# Editing a minibinder against the RutC family protein YjgH

The surface this binder covers on YjgH, a RutC family protein from Cyanophyceae, is built from helices and their adjoining loops. Alanines and other nonpolar residues form a patch in the middle, with acidic side chains and an arginine around it. Every structure and binding outcome described here comes from a prediction model, and none has been measured.

Target sequence: MAQNIQRLNPPELGDPSHYGFTNIVLVPAHQTLVFIAGQGGMNQQGNSTDFDSQLSQAFTNLRAALVAVGATPEQVVKITVLSVDHDARKQELISAARNAMWPGDIKPASTLIPVPRLAGEGMLFEIDAMVAIPTPEER

The 63-residue starting binder: SEEERERLVNEVRLLIGPPKKYSDSKAIVDISFETMEDLIRRFPEYADELSKMLEEAKAKYGQ

Computed backbone of the complex, before any changes:
Amino acid sequence: MAQNIQRLNPPELGDPSHYGFTNIVLVPAHQTLVFIAGQGGMNQQGNSTDFDSQLSQAFTNLRAALVAVGATPEQVVKITVLSVDHDARKQELISAARNAMWPGDIKPASTLIPVPRLAGEGMLFEIDAMVAIPTPEER
Amino acid sequence: SEEERERLVNEVRLLIGPPKKYSDSKAIVDISFETMEDLIRRFPEYADELSKMLEEAKAKYGQ
């Protein structure tokens, strides 16, 4: 079958793989696009937790969304990461989290946005995703 | 492809849990274990080997 999704790191942009993302992800027009709303990491009891706990729970929630649509992490093409009161420690931890979710060569494009506050009280981290999966008629 | 599957499994095999720098980060350990659990589910031909690796990693780094 023809190659559907391409991932590129032109030399001019450097190789961001140690940060856990890819510079460019090319999606053919006939793929089915899936937009996953931002996933936070607060627990179900409604209690605020620390950034690190919210980070791991947000990735768990992202994985649950992928399972719900029959997608794999390798089919994620773009993520947006929102970080409250962002600093260098959170930067390193987020890079490590991306590499834990995507340990191989196939990684999404990524934008990290420091923010002063998220929508919910006590939210410290949020991640959304754009996913591309084969359209059933192409099978 | 089969080669892409085998390459991904081999990369997980080499990592055996989180990178050493993050081995005391509960968050990174948890994400790493969930990635291994995902691979076990997706690649049944490697499930016995990956499950053994996960159990060893949980004993070394887990809760």

The binder's third helix lies across the patch, setting Ile28 and Ile31 against the target's Ala97 and its neighbors, while Glu34, Thr35 and Asp38 gather around the target's Arg63. The first two helices touch the edges of the site. Each step edits the best design so far, called the parent, and is compared with it.

Step 1. Arg7Asn shortens a side chain in the binder's first helix that forms a salt bridge with the target's Asp105. Predicted affinity is about the same, and the parent stays. Asn7 makes no lasting contact with the target, so this bridge appears dispensable, as exposed ion pairs often are.

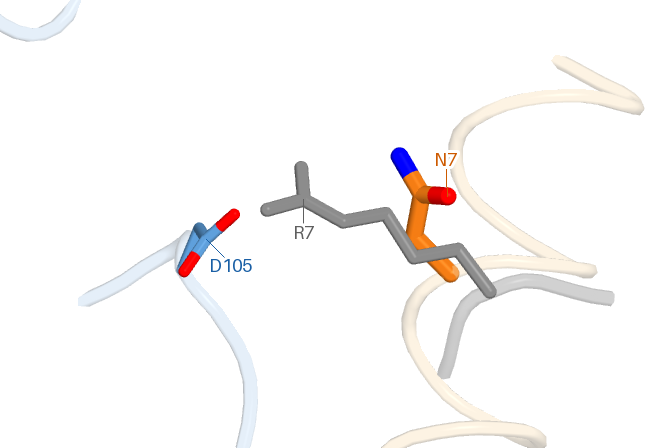
Arg7Asn beside the target's Asp105, with the old side chain in gray, the new one in orange and target residues in blue. Only one of the repeated predictions is pictured each time, with dashes for its possible hydrogen bonds; a bond that most other predictions lack is treated as absent in the text.

Step 2. Tyr22Arg replaces a ring in the binder's second helix that rests on the target's Ala96. Predicted binding is far weaker, and the edit is dropped. The variant has no reliable bound position, so its contacts cannot be read. A flexible, charged arginine is plausibly a poor substitute for a flat ring over an alanine's methyl group.

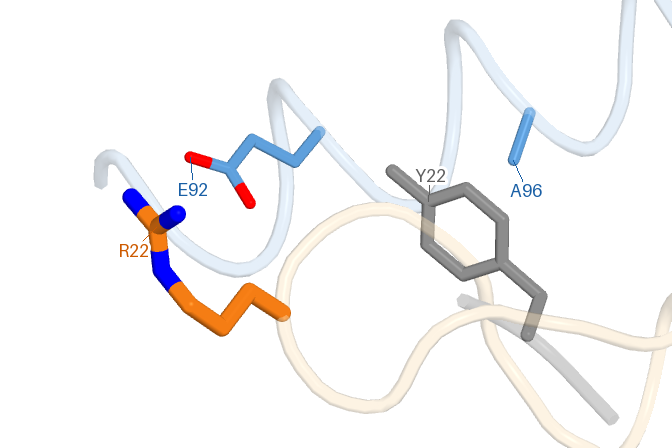
Tyr22Arg near the target's Glu92 and Ala96, with the variant overlaid on the parent's pose.

Step 3. Ser32Ala removes a hydroxyl from a third-helix residue that only grazes the target's Ala100. Predicted affinity is higher, and this becomes the parent. Ala32 touches just as lightly, but the binder's Leu15 now packs on Ala100. Its Glu11 packs on the target's Pro103 and trades one like-charged neighbor, Asp105, for another, Glu74. Alanine favors helices and needs no hydrogen-bond partner, which may help the binder settle against this nonpolar spot.

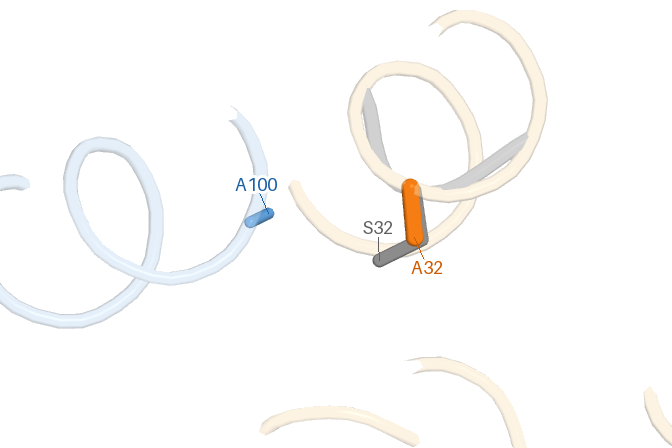
Ser32Ala next to the target's Ala100.

Step 4. Farther along the third helix, Arg42Thr changes a residue that lies against the target's Thr72 and forms a salt bridge with its Glu74. The variant has lower predicted affinity and is set aside. Thr42 keeps neither contact, and the binder's contacts around the target's Arg63 shift. Threonine probably lacks both the reach and the charge that this position uses.

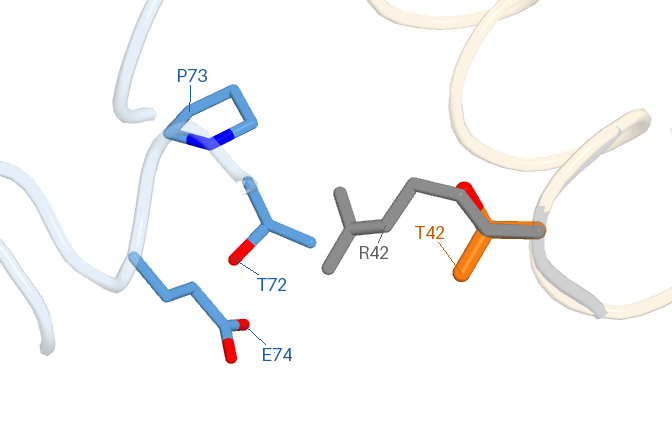
Arg42Thr with the target's Thr72, Pro73 and Glu74.

Step 5. Glu34Asp trims a third-helix acid that packs against and hydrogen-bonds to the target's Thr60, and forms a salt bridge with its Arg63. Predicted binding hardly changes, so the parent is retained. Asp34 only brushes those two residues. Either the glutamate's contacts add little, or a negative charge near Arg63 is enough.

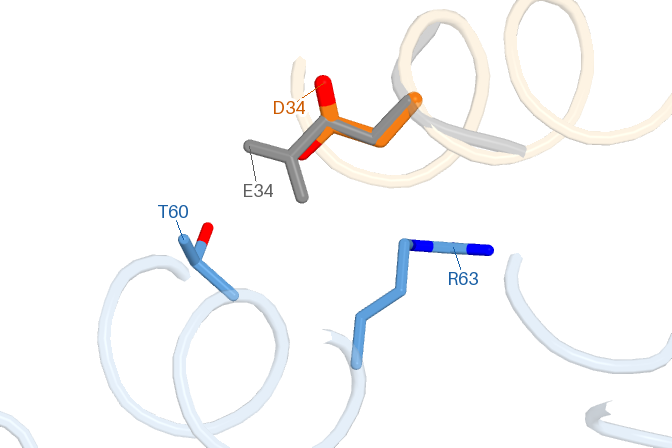
Glu34Asp facing the target's Thr60 and Arg63.

Step 6. Pro18Leu alters a binder loop residue that has no regular contact with the target. The model predicts stronger binding, and the edit is carried forward. Leu18 makes no regular contact either, so the interface does not explain the gain. Freeing the backbone from proline's ring might let the loop sit more comfortably.

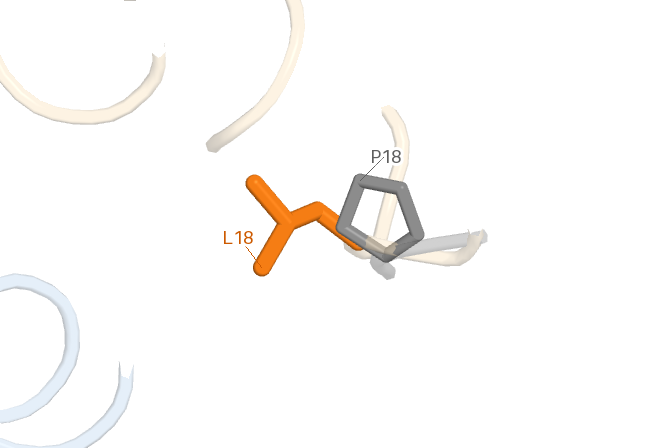
Pro18Leu, with no target residue close enough to draw.

Step 7. Arg41Lys swaps one positive side chain for another in the third helix, where the arginine just reaches the target's Val67. Predicted affinity holds level, and the edit is not kept. Lys41 loses that faint touch, which seems to have been worth little.

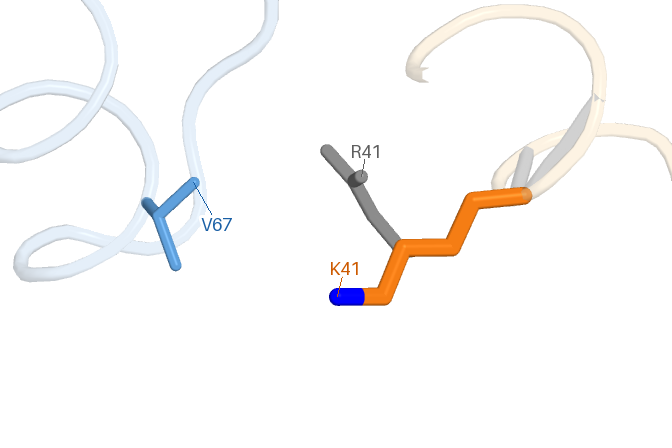
Arg41Lys near the target's Val67.

Step 8. Glu34Arg/Arg42Tyr changes two third-helix residues. In the parent, Glu34 hydrogen-bonds to the target's Thr60, while Arg42 meets its Thr72 and Glu74. Together the edits give weaker predicted binding, and both are discarded. Arg34 keeps the hydrogen bond and packs on Thr60 and Arg63, placing like charges together. Tyr42 lies on the target's Thr72 and Pro73, leaving the binder's Arg7 to pair with Glu74. Either edit could be responsible.

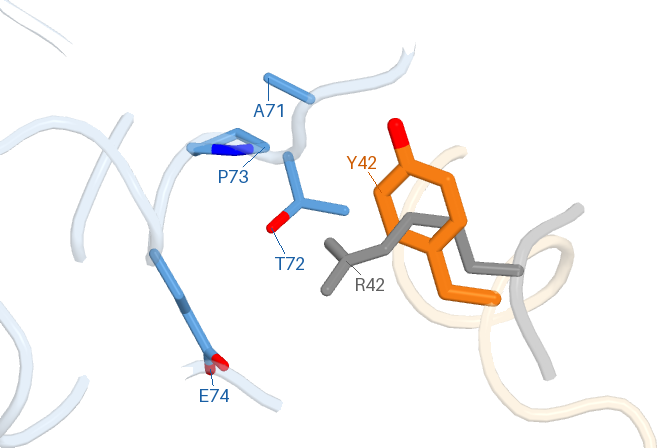
The Arg42Tyr edit with the target's Ala71, Thr72, Pro73 and Glu74.

Step 9. Arg42Phe puts a ring in place of the binder's arginine, which packs on the target's Thr72 and pairs with its Glu74. Predicted affinity is lower, so Arg42 stays. Phe42 packs on Thr72 and Pro73 as the tyrosine did, and the binder's Arg7 again takes up Glu74. Neither the ring's packing nor the substitute bridge appears to make up for the original charge pair.

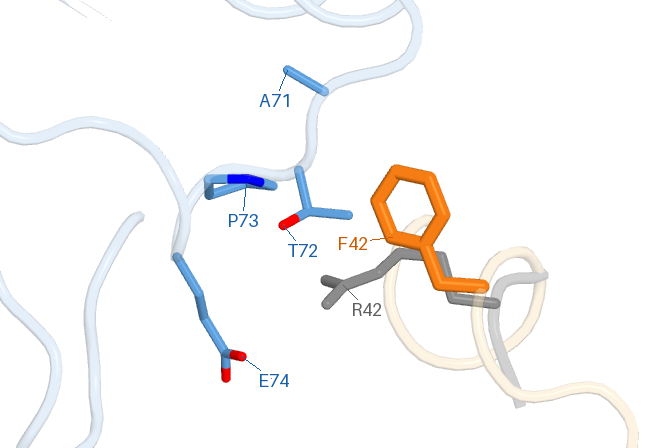
Arg42Phe against the target's Ala71, Thr72, Pro73 and Glu74.

Step 10. Glu6Arg/Leu39Tyr edits the first and third helices, at residues that make no lasting contact with the target. Predicted binding is stronger, and the pair enters the parent. Arg6 remains out of contact, while Tyr39 lightly touches the target's Glu74 and Pro103. The ring may fill out the edge of the interface, and the added positive charge may suit the target's acidic rim, but the two effects cannot be separated.

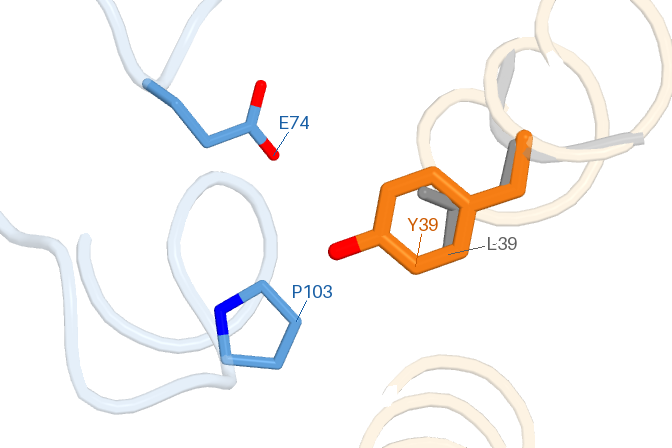
The Leu39Tyr edit near the target's Glu74 and Pro103.

Step 11. Ser1Gly changes the binder's first residue, which does not engage the target. There is no real change in predicted affinity, and the parent stands. Gly1 is likewise free of contacts, as one might expect at a loose chain end.

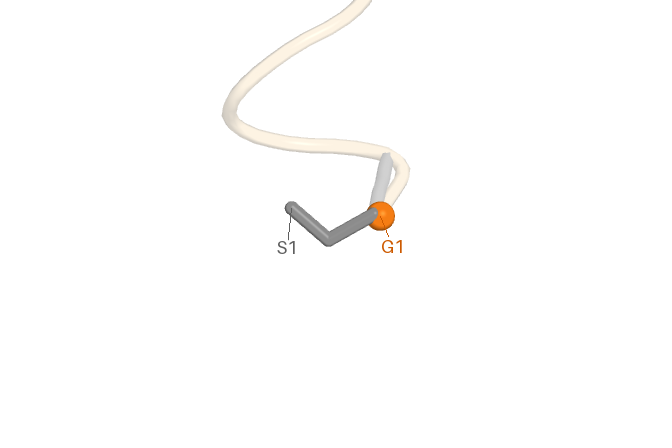
Ser1Gly, with no target residue within drawing distance.

Step 12. Ala27Leu enlarges a third-helix residue that packs on the target's Asp52. Predicted affinity comes out lower, and the alanine is kept. Leu27 reaches the target's Leu55 and Leu93 as well, but the binder's Ile31 comes off the target's Ser56, and its Asp38 loses the salt bridge to Arg63. The extra bulk probably nudges the helix out of position, trading local packing for contacts farther along.

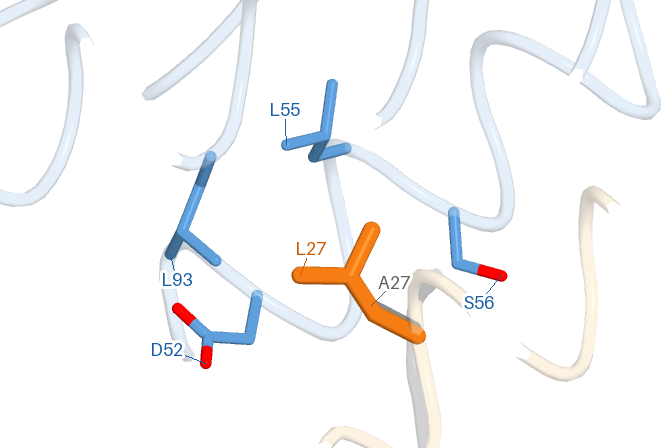
Ala27Leu among the target's Asp52, Leu55, Ser56 and Leu93.

Step 13. Arg41Ala removes most of a third-helix side chain that has no steady target contact in this parent. Predicted binding is much as before, and the edit is left behind. Ala41 makes no contact either. Taken with the lysine variant, this suggests that neither length nor charge matters much here.

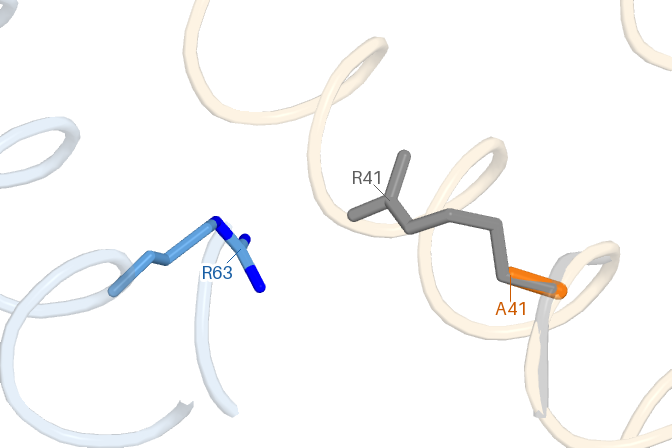
Arg41Ala in the vicinity of the target's Arg63.

Step 14. Glu11Gln/Tyr39Glu alters a first-helix residue that packs on the target's Pro103 and Gly104, along with the third-helix ring that grazes its Glu74 and Pro103. The result is far lower predicted affinity, and neither edit survives. Gln11 holds only Pro103, and Glu39 makes no lasting contact. Losing the ring and adding an acid near Glu74 could be costly, though the lost Gly104 contact may also contribute.

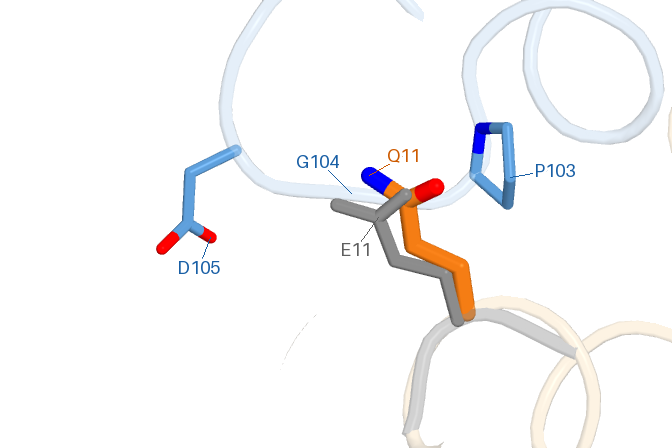
The Glu11Gln edit beside the target's Pro103, Gly104 and Asp105.

Step 15. Tyr22Pro replaces the second-helix ring that covers the target's Ala96. Predicted binding is weaker, so the parent is unchanged. Pro22 leaves Ala96 and merely skims the target's Glu92. The binder's Lys21 loses its salt bridge to Glu92, while its Leu18 now packs on the target's Asn99 and Ala100. Both replacements at position 22 point to the value of the ring on Ala96, and proline may also disturb the helix.

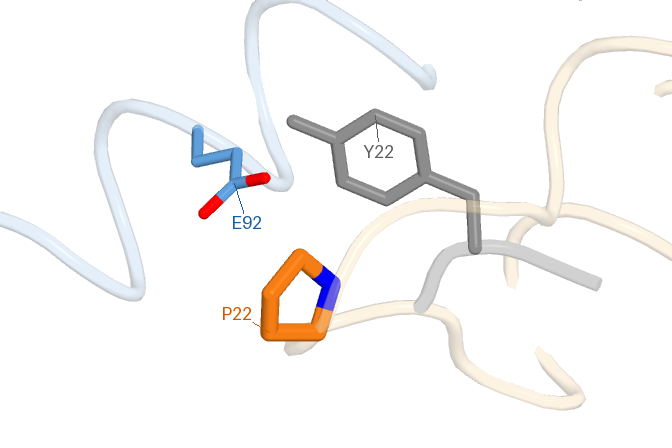
Tyr22Pro near the target's Glu92, with the parent binder overlaid on the variant's pose.

Step 16. Phe33Leu shrinks a third-helix residue with no steady hold on the target. Predicted affinity is essentially unchanged, and the edit is not adopted. Leu33 also stays out of contact. As in the previous step, the binder's Leu18 meets the target's Asn99 and Ala100, and the bridge from its Lys21 to Glu92 breaks. Those shifts alone are therefore unlikely to explain the proline result.

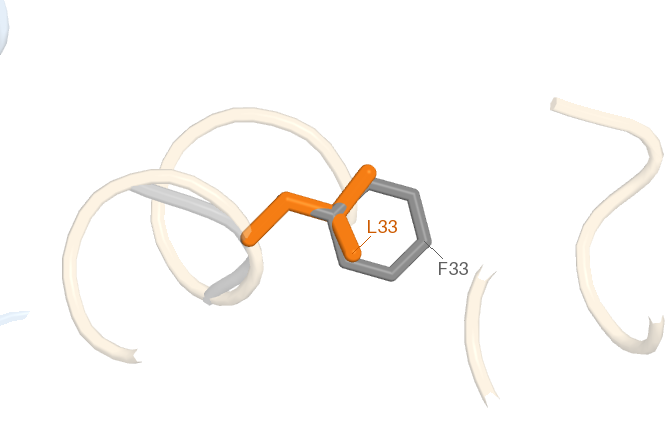
Phe33Leu, with no target residue near enough to show.

Step 17. Ala32Thr/Glu34Ser changes the binder's alanine beside the target's Ala100, and the glutamate that packs on and bonds to its Thr60 and Arg63. The pair has lower predicted affinity and is dropped. Thr32 still grazes Ala100, while Ser34 keeps only a faint touch on Arg63. Unlike the tolerated aspartate, serine gives up the negative charge, and threonine is less at home in a helix than alanine. Either could account for the loss.

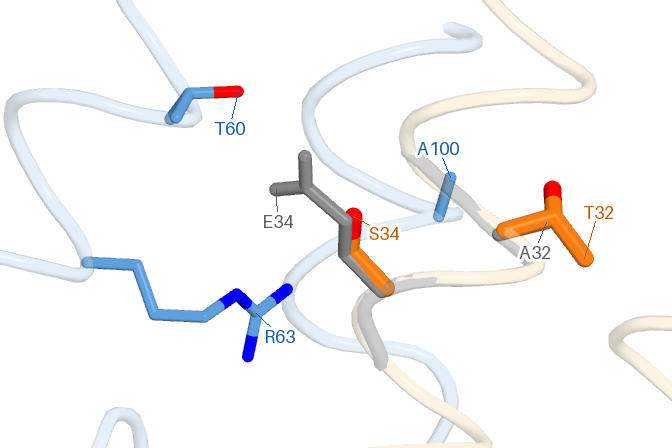
Ala32Thr/Glu34Ser with the target's Thr60, Arg63 and Ala100.

Step 18. Ile28Phe puts a ring where the third helix fits against the target's Leu93, Ala96 and Ala97. Predicted binding is much weaker, and the isoleucine remains. Phe28 lies on Ala96 and Ala100, abandoning Leu93 and Ala97. The binder's Ile31 leaves the target's Ser56, while its Ser25 and Lys26 form hydrogen bonds with the target's Asp52. The ring seems too large for the space and apparently shifts the helix.

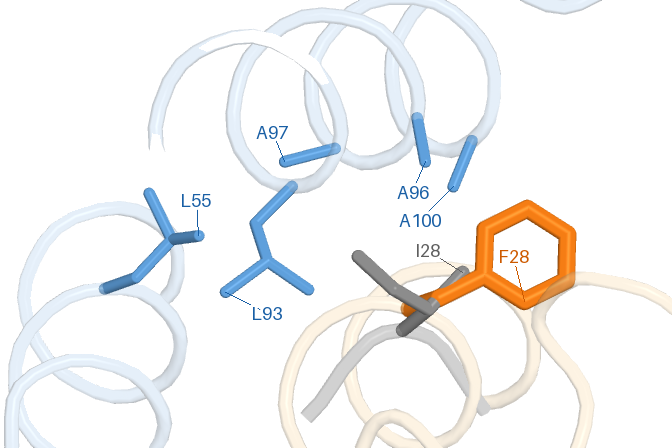
Ile28Phe among the target's Leu55, Leu93, Ala96, Ala97 and Ala100.

Step 19. Glu11Asp/Arg42Gln shortens the binder's acid on the target's Pro103 and Gly104, and neutralizes the arginine that meets its Thr72 and Glu74. Predicted affinity is lower, and the parent is kept. Asp11 loses Gly104 and sits near the like-charged Glu74. Gln42 keeps Thr72 but cannot form the salt bridge, although the binder's Tyr39 gains a hydrogen bond to Glu74. The result fits the other position 42 variants, but Asp11 may share the cost.

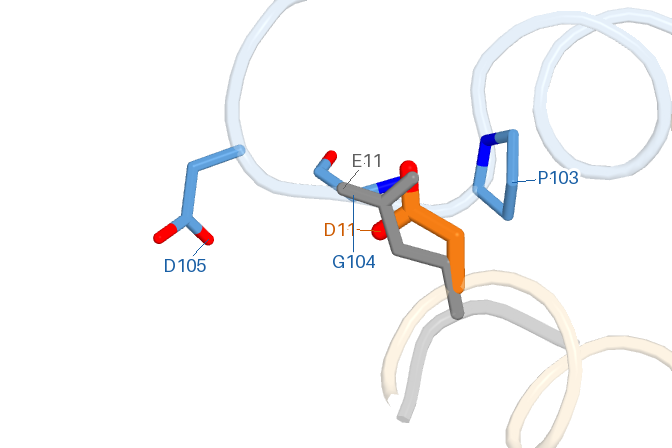
The Glu11Asp edit beside the target's Pro103, Gly104 and Asp105.

The best design is the one from step 10, carrying Glu6Arg/Pro18Leu/Ser32Ala/Leu39Tyr. Its predicted affinity is far higher than the starting binder's, and its interface is modelled with confidence.

Final sequence: SEEERRRLVNEVRLLIGLPKKYSDSKAIVDIAFETMEDYIRRFPEYADELSKMLEEAKAKYGQ

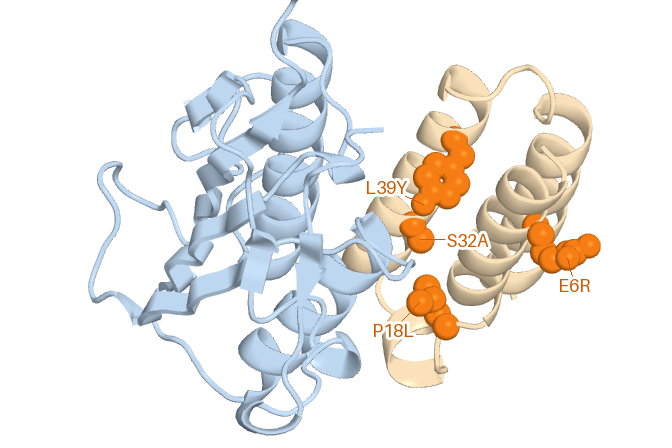
The final complex, with the target in pale blue, the binder in pale orange and side chains that differ from the start as orange spheres.

## What this target wants from a binder

The predictions favor a closely fitted helix across the nonpolar patch, with a small residue at binder position 27, isoleucine at 28, alanine at 32 and the neighboring helix's Tyr22 over the target's Ala96. The binder's Ile31 covers the target's Phe59, Ala97, Ala100 and Met101, its Leu15 rests on Ala100 and Pro103, and its Thr35 and Asp38 bond to Arg63. These four were never edited, so their importance is inferred from contacts alone.

At the rim, the predictions favor arginine at binder position 42, opposite the target's Glu74. They also lean toward an acid at 34 near the target's Arg63, and toward Glu11 and Tyr39 beside its Pro103, though that evidence comes largely from paired edits. Leu18 improves predicted binding without a steady contact, and Arg6 is supported only together with Tyr39. Binder positions 1, 7, 33 and 41 tolerate the changes tried.

The computed results argue against adding bulk at binder positions 27 or 28, giving up the ring at 22, removing the charge at 42 and, less certainly, bringing acids near the target's Glu74. On this surface, the predicted gains come from changes around a central fit that is left intact.